How does a nanobody grip a row of β-strands where greasy side chains sit among charged and polar ones? It has to cover the hydrophobic spots while giving new partners to the polar groups it shields from water. That is the problem posed by this site on an RHS repeat protein from Xanthomonadaceae. Every structure and binding outcome here comes from computational prediction rather than measurement.

The target, possibly one domain of the protein: MFRQFYDNGVVKRQQLSYDPQGRLVQVLQALPDNEWRVLETSTYDAAGRVTERRQYADDGTAKHIDVNHYDANGRLIDQLAYGIPQGGLDPQVDEEGNPLPDNGFEGLSLLTTTTYQQAGNTAIGYDSADRLRGYRYQVLRNEQGSGASSPDGYTHTYRTTYQGADSYLTSTVTGTSTNSNYKTSNSTSTYDVWGQLESVRERTPGTGVEDRVRIFSLDQAGNILRRTEGQSDQAKHLDGDVWLR

The starting nanobody: QVQLQESGGGLVQAGGSLRLSCAASGGSFPIYKMAWFRQAPGKAREFAAGIDFEDGSTDYEDSVKGRFTISRDNAKNTMYLQMNSLKPEDTAVYYCAASTAPISGRLPEARYYQYWGKGTQVTVSS

Backbone model:
Amino acid sequence: MFRQFYDNGVVKRQQLSYDPQGRLVQVLQALPDNEWRVLETSTYDAAGRVTERRQYADDGTAKHIDVNHYDANGRLIDQLAYGIPQGGLDPQVDEEGNPLPDNGFEGLSLLTTTTYQQAGNTAIGYDSADRLRGYRYQVLRNEQGSGASSPDGYTHTYRTTYQGADSYLTSTVTGTSTNSNYKTSNSTSTYDVWGQLESVRERTPGTGVEDRVRIFSLDQAGNILRRTEGQSDQAKHLDGDVWLR
Amino acid sequence: QVQLQESGGGLVQAGGSLRLSCAASGGSFPIYKMAWFRQAPGKAREFAAGIDFEDGSTDYEDSVKGRFTISRDNAKNTMYLQMNSLKPEDTAVYYCAASTAPISGRLPEARYYQYWGKGTQVTVSS
């Protein structure tokens, strides 16, 4: 399949390739002189779940690789993100100039991991209803161009707890970090009888900031009909980020 | 960054034994797994043995099962490979590999190890 579109003052032409199940496996972009360059590839397991996605710059260099692993029931176990770390790519040759062994990720470095299930860790993984109980996000290295000023080597841990029956589900996500410069927030989501998001209450512990609450009404199609924000330490008004109405 | 130092390689007669060690130092995260990969001249690097540092589970290539035993010392961030009943086919450079990512299983898959040693030569004479 071919497409043409306008992007940042430039006409772009792309060729999209699909597997027999209609899933996108490759995006090519046209270059001058009738050349084509890969921008993206996607790889799937036998059940149709994405296992790898590779992204390339216009000059053909690899920029990012995502890897997903699944358990036998198709639930996500972990995700790995490879990219270019701050300071640039690690050396691809030894001190004598001989090529180092190929890591299978085009010289990119592992930047982050997200762990949804870990053997021996009951705080991370899925409950008996296949709901995610918690996960861990590690930043091994900051990405080039991210603007991050914090050192590498930190972990965010998120816990999700569930309350309620089938008709009214409340999920609460709490976060902690080994990086003292990050102030993670707690959020509680409530869902209506159709499973649509009805409210989000956000709390930023340890900052002296009161709870921030975002409440919105949705129609049956999930469109936001109304949004109310503010602090609810005394249940009087919302104060915080502005949502589209 | 994690640095890996292998030791214990050398020349041995067929039927003999060697014990390899690999010590990990540095890095901001725990070692979650370590493995030995080996490369014979003219061949691709292949998995020999691996160990999960969290639960102690192990995996071995079929050709070394029963002859090689991998073990760990978590306090020293060190893995060991006891190689018994060595054969000339075991002649290779043995590379230590380590991962600081908490990826369950997948001990034989070289692509999931971020840190590699320079290797130690094992030569088994007939």
């Amino acid at each position: 399949m071919f497409r043409q579109f306008y992007d940042n003052g430039v006409v772009k032409r792309q060729q999209l390739s699909y597997d027999p199940q209609g899933r996108l496996v490759q995006v090519l972009q046209a270059l001058p002189d009738n050349e084509w360059r890969v921008l993206e590839t996607s790889t799937y397991d036998a059940a149709g779940r994405v296992t790898e996605r590779r992204q390339y710059a216009d000059d053909g260099t690899a920029k990012h690789i995502d890897v997903n692993h699944y358990d036998a029931n198709g639930r996500l176990i972990d995700q790995l993100a490879y990219g270019i770390p701050q300071g640039g790519l690690d050396p691809q040759v030894d001190e004598e100039g001989n090529p180092l062994p190929d890591n299978g990720f085009e010289g990119l470095s592992l930047l982050t991991t997200t762990t949804y299930q870990q053997a021996g860790n009951t705080a991370i993984g899925y409950d008996s209803a296949d709901r995610l109980r918690g996960y861990r996000y590690q930043v091994l290295r900051n990405e080039q161009g991210s603007g991050a000023s914090s050192p590498d080597g930190y972990t965010h841990t998120y816990r999700t707890t569930y309350q309620g029956a089938d008709s009214y589900l409340t999920s609460t996500v709490t976060g902690t970090s080994t990086n003292s410069n990050y102030k993670t927030s707690n959020s509680t989501s409530t869902y209506d009888v159709w499973g649509q998001l009805e409210s989000v209450r956000e709390r930023t512990p340890g900052t002296g900031v009161e709870d921030r609450v975002r409440i919105f009404s949705l129609d049956q199609a999930g469109n936001i009909l109304r949004r109310t924000e503010g602090q609810s330490d005394q249940a009087k008004h919302l104060d915080g980020d502005v949502w589209l109405r | 960054q994690v640095q890996l130092q292998e030791s214990g390689g050398g020349l041995v007669q067929a039927g003999g034994s060697l014990r390899l060690s690999c010590a990990a130092s540095g890095g901001s995260f725990p070692i979650y797994k370590m493995a030995w990969f080996r490369q014979a001249p003219g061949k691709a690097r292949e998995f020999a043995a691996g160990i999960d540092f969290e639960d102690g589970s192990t995996d071995y290539e079929d050709s070394v099962k029963g002859r090689f035993t991998i073990s760990r010392d978590n306090a020293k961030n060190t893995m060991y490979l006891q190689m018994n009943s060595l054969k000339p086919e075991d002649t290779a450079v043995y590379y230590c590999a380590a991962s600081t990512a908490p990826i369950s299983g997948r001990l034989p898959e070289a692509r999931y190890y971020q840190y590699w040693g320079k290797g130690t030569q094992v030569t088994v004479s007939s």

Residues are numbered sequentially along each chain, not by an antibody scheme.

The first mutant combines S28W in CDR1 with R111K in CDR3. S28 grazes the target's G153, while R111 forms a salt bridge with the target's E52, rests against F105 and lies near the positive R54. Predicted affinity is far lower, with no reliable binding pose. Lysine keeps the charge but lacks arginine's flat guanidinium group, which may matter, though the bulky tryptophan could equally be responsible.

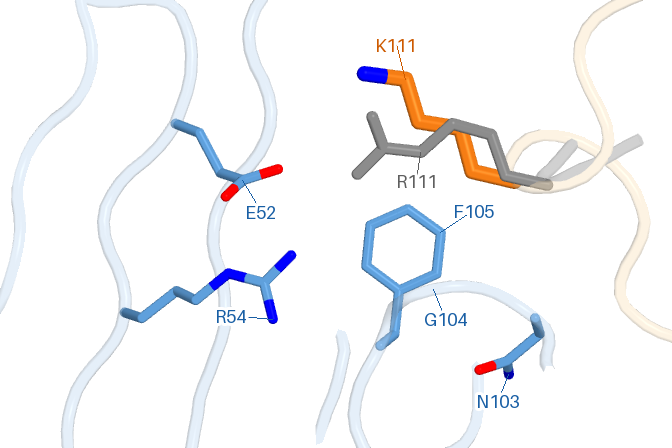
R111K, with the old side chain in gray, the new one in orange, and target residues including E52, R54 and F105 in blue. Each close-up shows one of several predicted models, with close polar atoms joined by dashes; a bond that most other predictions lack is treated as absent in the text.

Back on the starting design, Y112N replaces a CDR3 tyrosine that hydrogen-bonds to the target's H69 and nestles against H69, L80 and F105. This mutant is a far poorer predicted binder and cannot be placed with confidence. Asparagine is probably too short and polar for this largely hydrophobic patch.

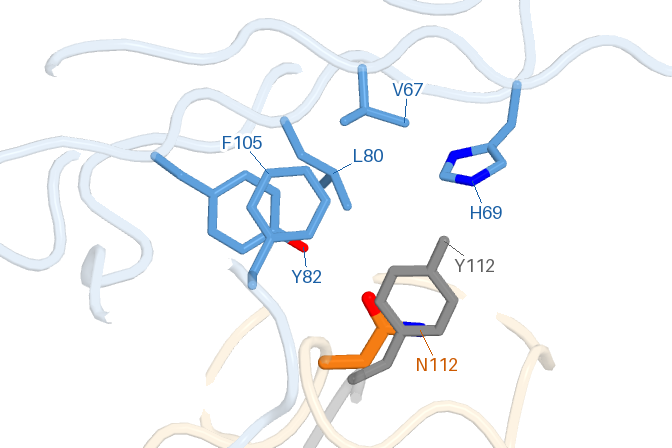
Y112N beside target residues H69, L80 and F105.

Next, R106Y and R111L replace two CDR3 arginines, one lying against the target's H69, the other against its E52 and F105. The pair is predicted to diminish binding sharply, and no dependable pose emerges. Leucine cannot keep the salt bridge, but the two effects are not separated here.

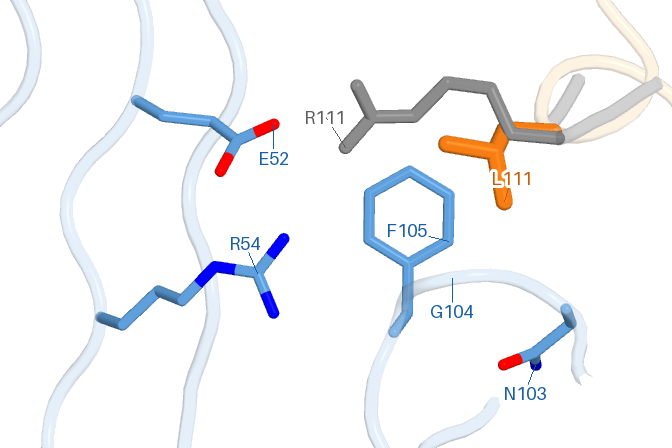
R111L, laid onto the earlier design's pose, near target residues E52, R54 and F105.

In CDR2, E54Q removes the charge from a glutamate that only brushes the target's Q118. Predicted affinity is essentially unchanged, so the glutamate stays. Glutamine makes the same glancing contact, suggesting that the charge contributes little in this design.

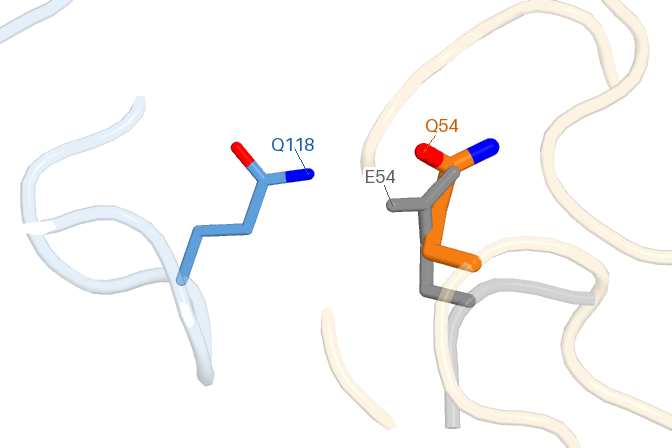
E54Q next to the target's Q118.

I103T changes a CDR3 isoleucine that leans on the target's L80. The result is a poorer predicted binder, with an uncertain pose. Threonine is branched like isoleucine, but being smaller and more polar, it probably covers the leucine less well.

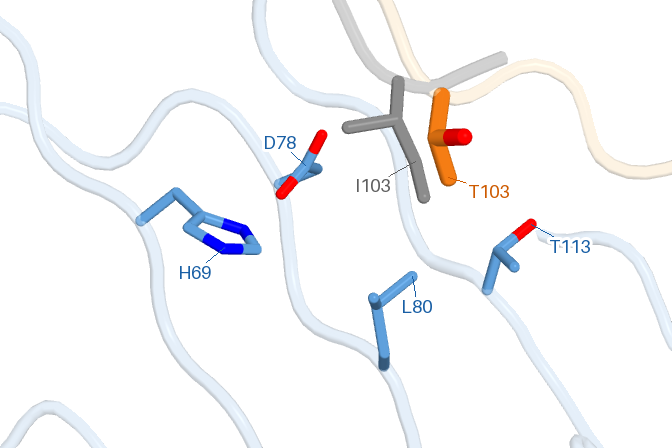
I103T with target residues H69, D78, L80 and T113.

R106G strips away the binder side chain that rests on the target's H69. Predicted binding holds about level, and the replacement is not kept. Glycine makes no lasting contact, while the binder's W116 and K118 now meet the target's P101 and E95, respectively. Either the arginine adds little or these contacts compensate.

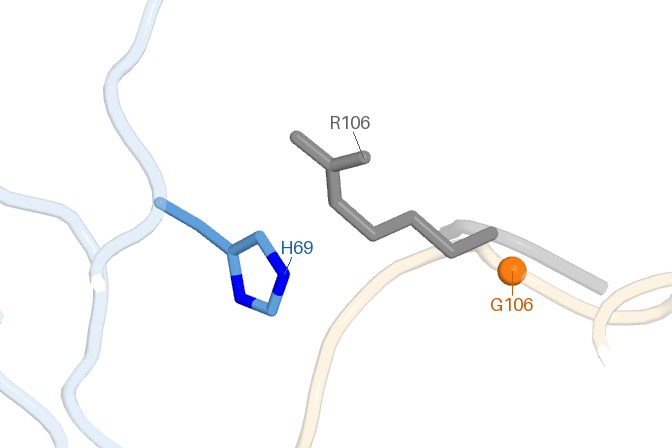
R106G beside the target's H69.

Another CDR3 mutant pairs A101S with R111E. A101 skims the target's L110 and T113, and R111 is the partner of the target's E52. Predicted affinity is much lower, with no trustworthy pose. Reversing the charge could turn that attraction into repulsion, although the serine's share is unknown.

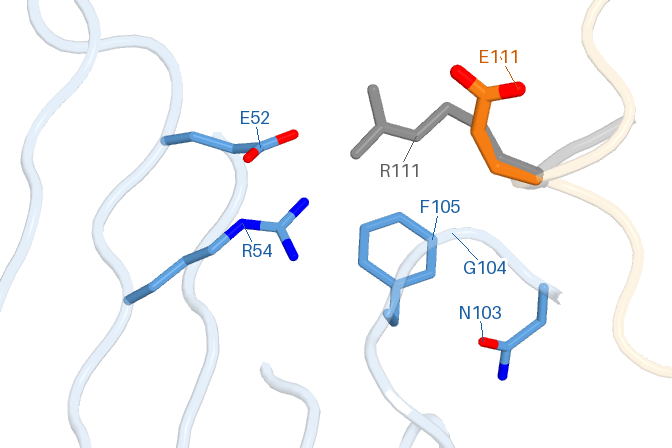
R111E, laid onto the earlier design's pose, with target residues E52, R54 and F105.

F29Q and R111Y alter two loops at once. F29 in CDR1 lies across the target's Q138, L140, G153 and Y154, while R111 meets the target's E52 and F105. Together they are predicted to diminish binding greatly, leaving the pose unresolved. Lost hydrophobic packing, a lost salt bridge or both could explain it.

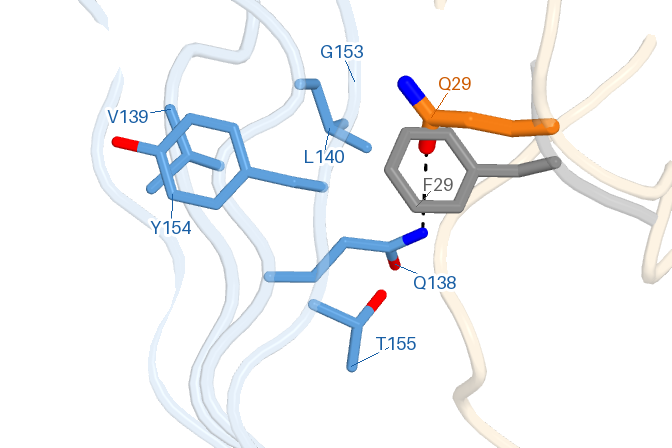
F29Q among target residues Q138, L140, G153 and Y154.

Still on the starting design, F29L replaces that same phenylalanine, and P102A replaces a CDR3 proline in faint contact with the target's D78, T113, T115, Q118, R136 and Q138. This mutant is a far better predicted binder and becomes the best design so far. L29 still covers the target's L140, G153 and Y154. A102 fits against the target's R136 and Q138, and its backbone hydrogen-bonds to T115 and Q138. The binder's E54 gains a salt bridge to the target's R136, though R111 loses its own and Y112 loses its hydrogen bond. Unlike proline, alanine has a backbone NH and some flexibility, which may let the loop settle onto the strands, but neither replacement can take sole credit.

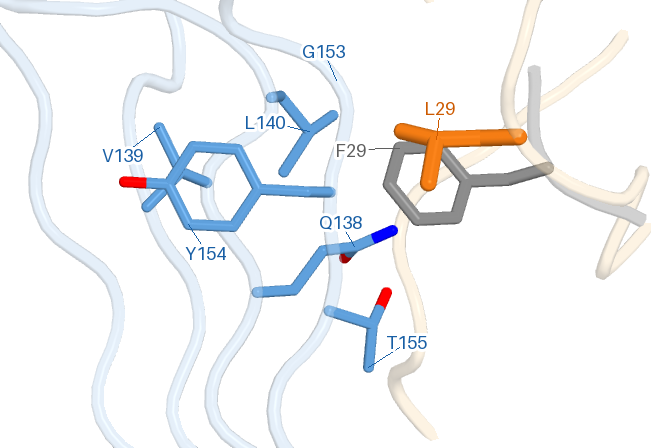
F29L with target residues Q138, L140, G153 and Y154.

On this new background, S28K lengthens the CDR1 serine that grazes the target's G153. It is predicted to boost binding and is carried forward. The lysine only lightly touches the target's P151, D152 and G153, so attraction to the negative D152 seems a likelier reason than packing.

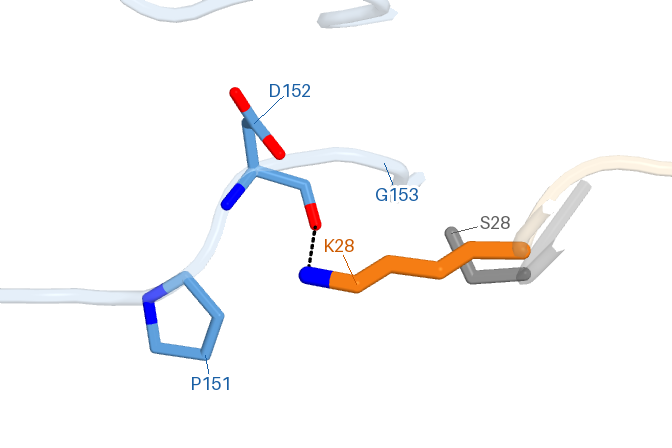
S28K near target residues P151, D152 and G153.

Y112L replaces the binder tyrosine that now sits on the target's L80 and F105 and again hydrogen-bonds to H69. Predicted affinity barely moves, and the tyrosine is retained. Leucine keeps only the L80 contact, while the binder's R111 picks up the target's Y82. Set beside Y112N, made on an earlier background, this suggests that hydrophobic bulk matters more than the hydrogen bond.

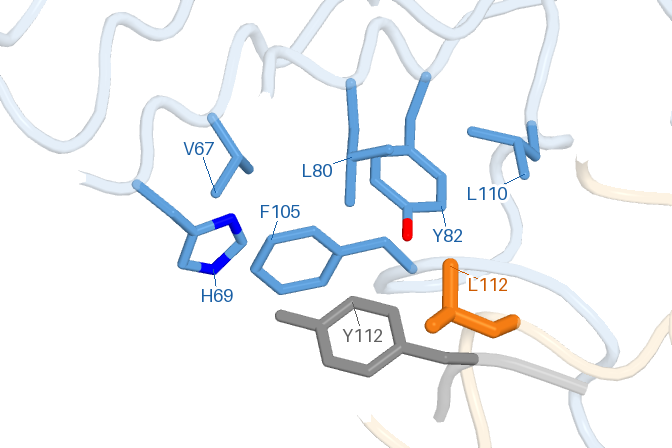
Y112L among target residues H69, L80, Y82 and F105.

D55G removes a CDR2 side chain that just reaches the target's A119. The mutant is neither a better nor a poorer predicted binder, and is set aside. Glycine has no persistent contact, consistent with a position on the fringe of the interface.

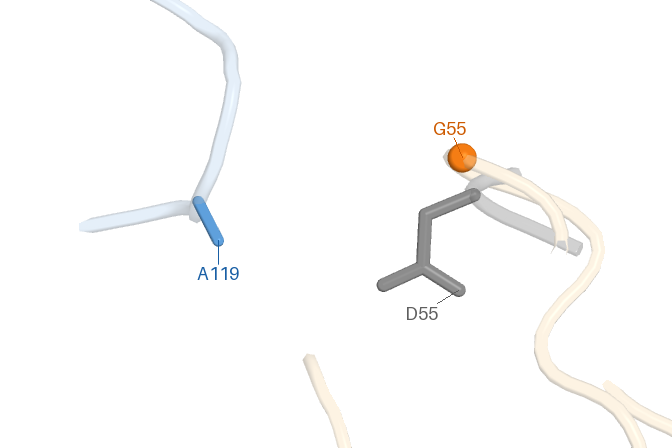
D55G beside the target's A119.

A101I enlarges a CDR3 alanine that lightly contacts the target's L110, T113, Q138 and L140. Predicted affinity is lower, so alanine stays. Isoleucine does press against L110, and the binder's R106 gains a hydrogen bond to the target's H69. However, the binder's A102 and framework R45 stop packing against the target's R136 and P101, respectively. The extra bulk may nudge the nanobody out of position.

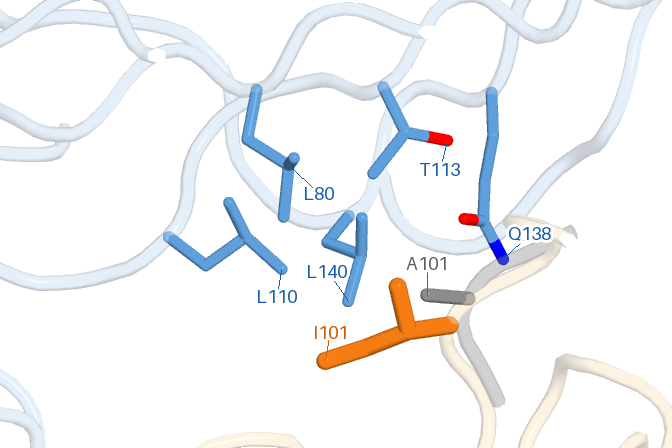
A101I with target residues L110, T113, Q138 and L140.

R106Y now comes alone, replacing an arginine that at this stage rests on the target's H69 and forms a salt bridge with D78. Predicted affinity is higher, making this the best design so far. Tyrosine both packs against and hydrogen-bonds to H69 and D78, and the binder's S104 trades packing for a hydrogen bond with the target's Q118. A ring bearing a hydroxyl seems to suit this histidine and aspartate pair. That casts suspicion on R111L in the earlier double mutant, although the background has changed.

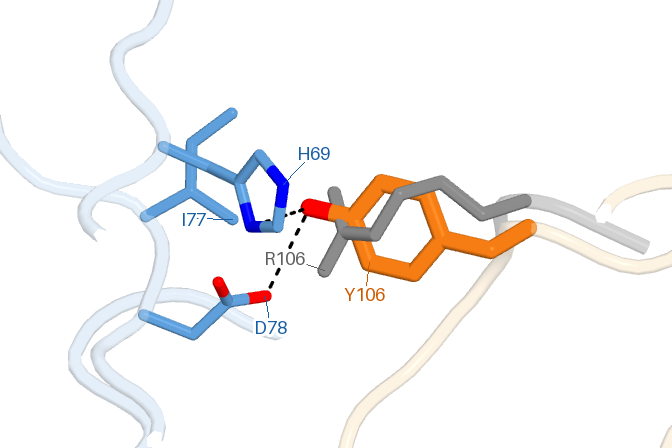
R106Y beside target residues H69, I77 and D78.

A102P and R111F come together in CDR3. A102 lies against the target's R136 and Q138, with backbone hydrogen bonds to both and to T115. R111 now rests on the target's N103 and F105, near R54. The combination is a far poorer predicted binder with no convincing pose. Proline would remove the backbone NH and phenylalanine the charge, and either could contribute.

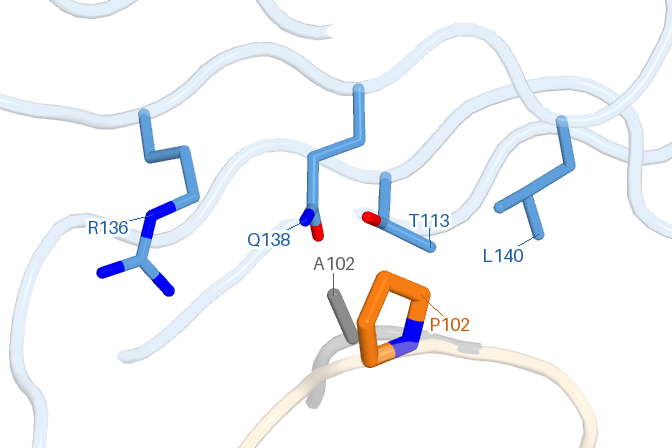
A102P with target residues T113, R136, Q138 and L140.

A102Y puts a large ring on that same binder position, beside the target's T115, R136 and Q138. It is predicted to diminish binding and is dropped. Tyrosine keeps the backbone bonds to T115 and Q138 and adds side-chain hydrogen bonds to the target's Q118, N121 and R136. Meanwhile, the binder's E54 loses its bonds to Q118 and R136, and Y106 stops packing against the target's D78. The new contacts apparently displace more useful ones.

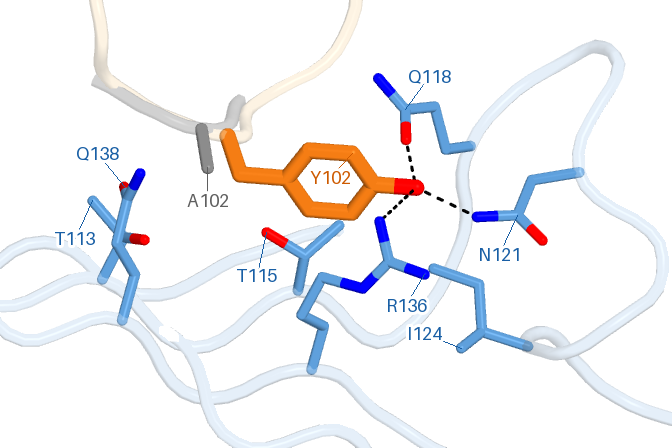
A102Y among target residues T115, Q118, N121, R136 and Q138.

Y106S keeps a hydroxyl but removes the binder ring that lies against the target's H69 and D78. Predicted affinity is far lower, so tyrosine remains. Serine makes no stable contact, and despite some gains elsewhere, the binder's A102 and S104 lose hydrogen bonds to the target's R136 and Q118. The hydroxyl probably needs the ring to reach its partners. Glycine was tolerated earlier, but it replaced an arginine that seemingly contributed less.

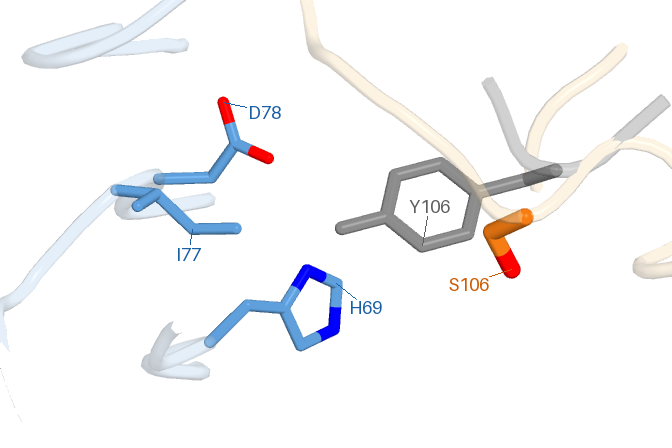
Y106S beside target residues H69, I77 and D78.

The best design overall carries S28K, F29L, P102A and R106Y, and is a far better predicted binder than the start, with a confidently modelled interface.

Its sequence: QVQLQESGGGLVQAGGSLRLSCAASGGKLPIYKMAWFRQAPGKAREFAAGIDFEDGSTDYEDSVKGRFTISRDNAKNTMYLQMNSLKPEDTAVYYCAASTAAISGYLPEARYYQYWGKGTQVTVSS

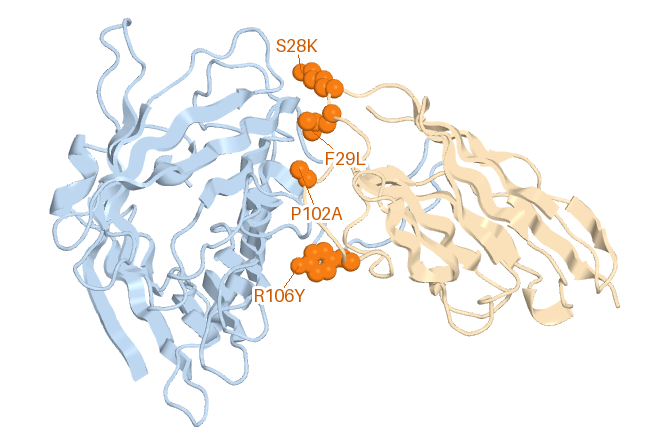
The final complex, with the target in pale blue, the binder in pale orange and the side chains that differ from the start as orange spheres.

For this target, the predictions favor a CDR3 that lies close along the strands. Small residues suit binder positions 101 and 102, where the backbone of A102 bonds to the target's T115, R136 and Q138. Hydrophobic side chains at 103 and 112 cover the target's L80, and tyrosine at 106 engages its H69 and D78. Arginine is the prudent choice at 111: every mutant lacking it is a far poorer predicted binder, though each carries a second replacement.

In the other loops, the favored design has leucine at 29 against the target's L140 and Y154, lysine at 28 in a salt bridge with its D152, and glutamate at 54 paired with its R136. The predictions argue against proline at 102, bulk at 101 or 102, and short polar side chains at 103, 106 or 112.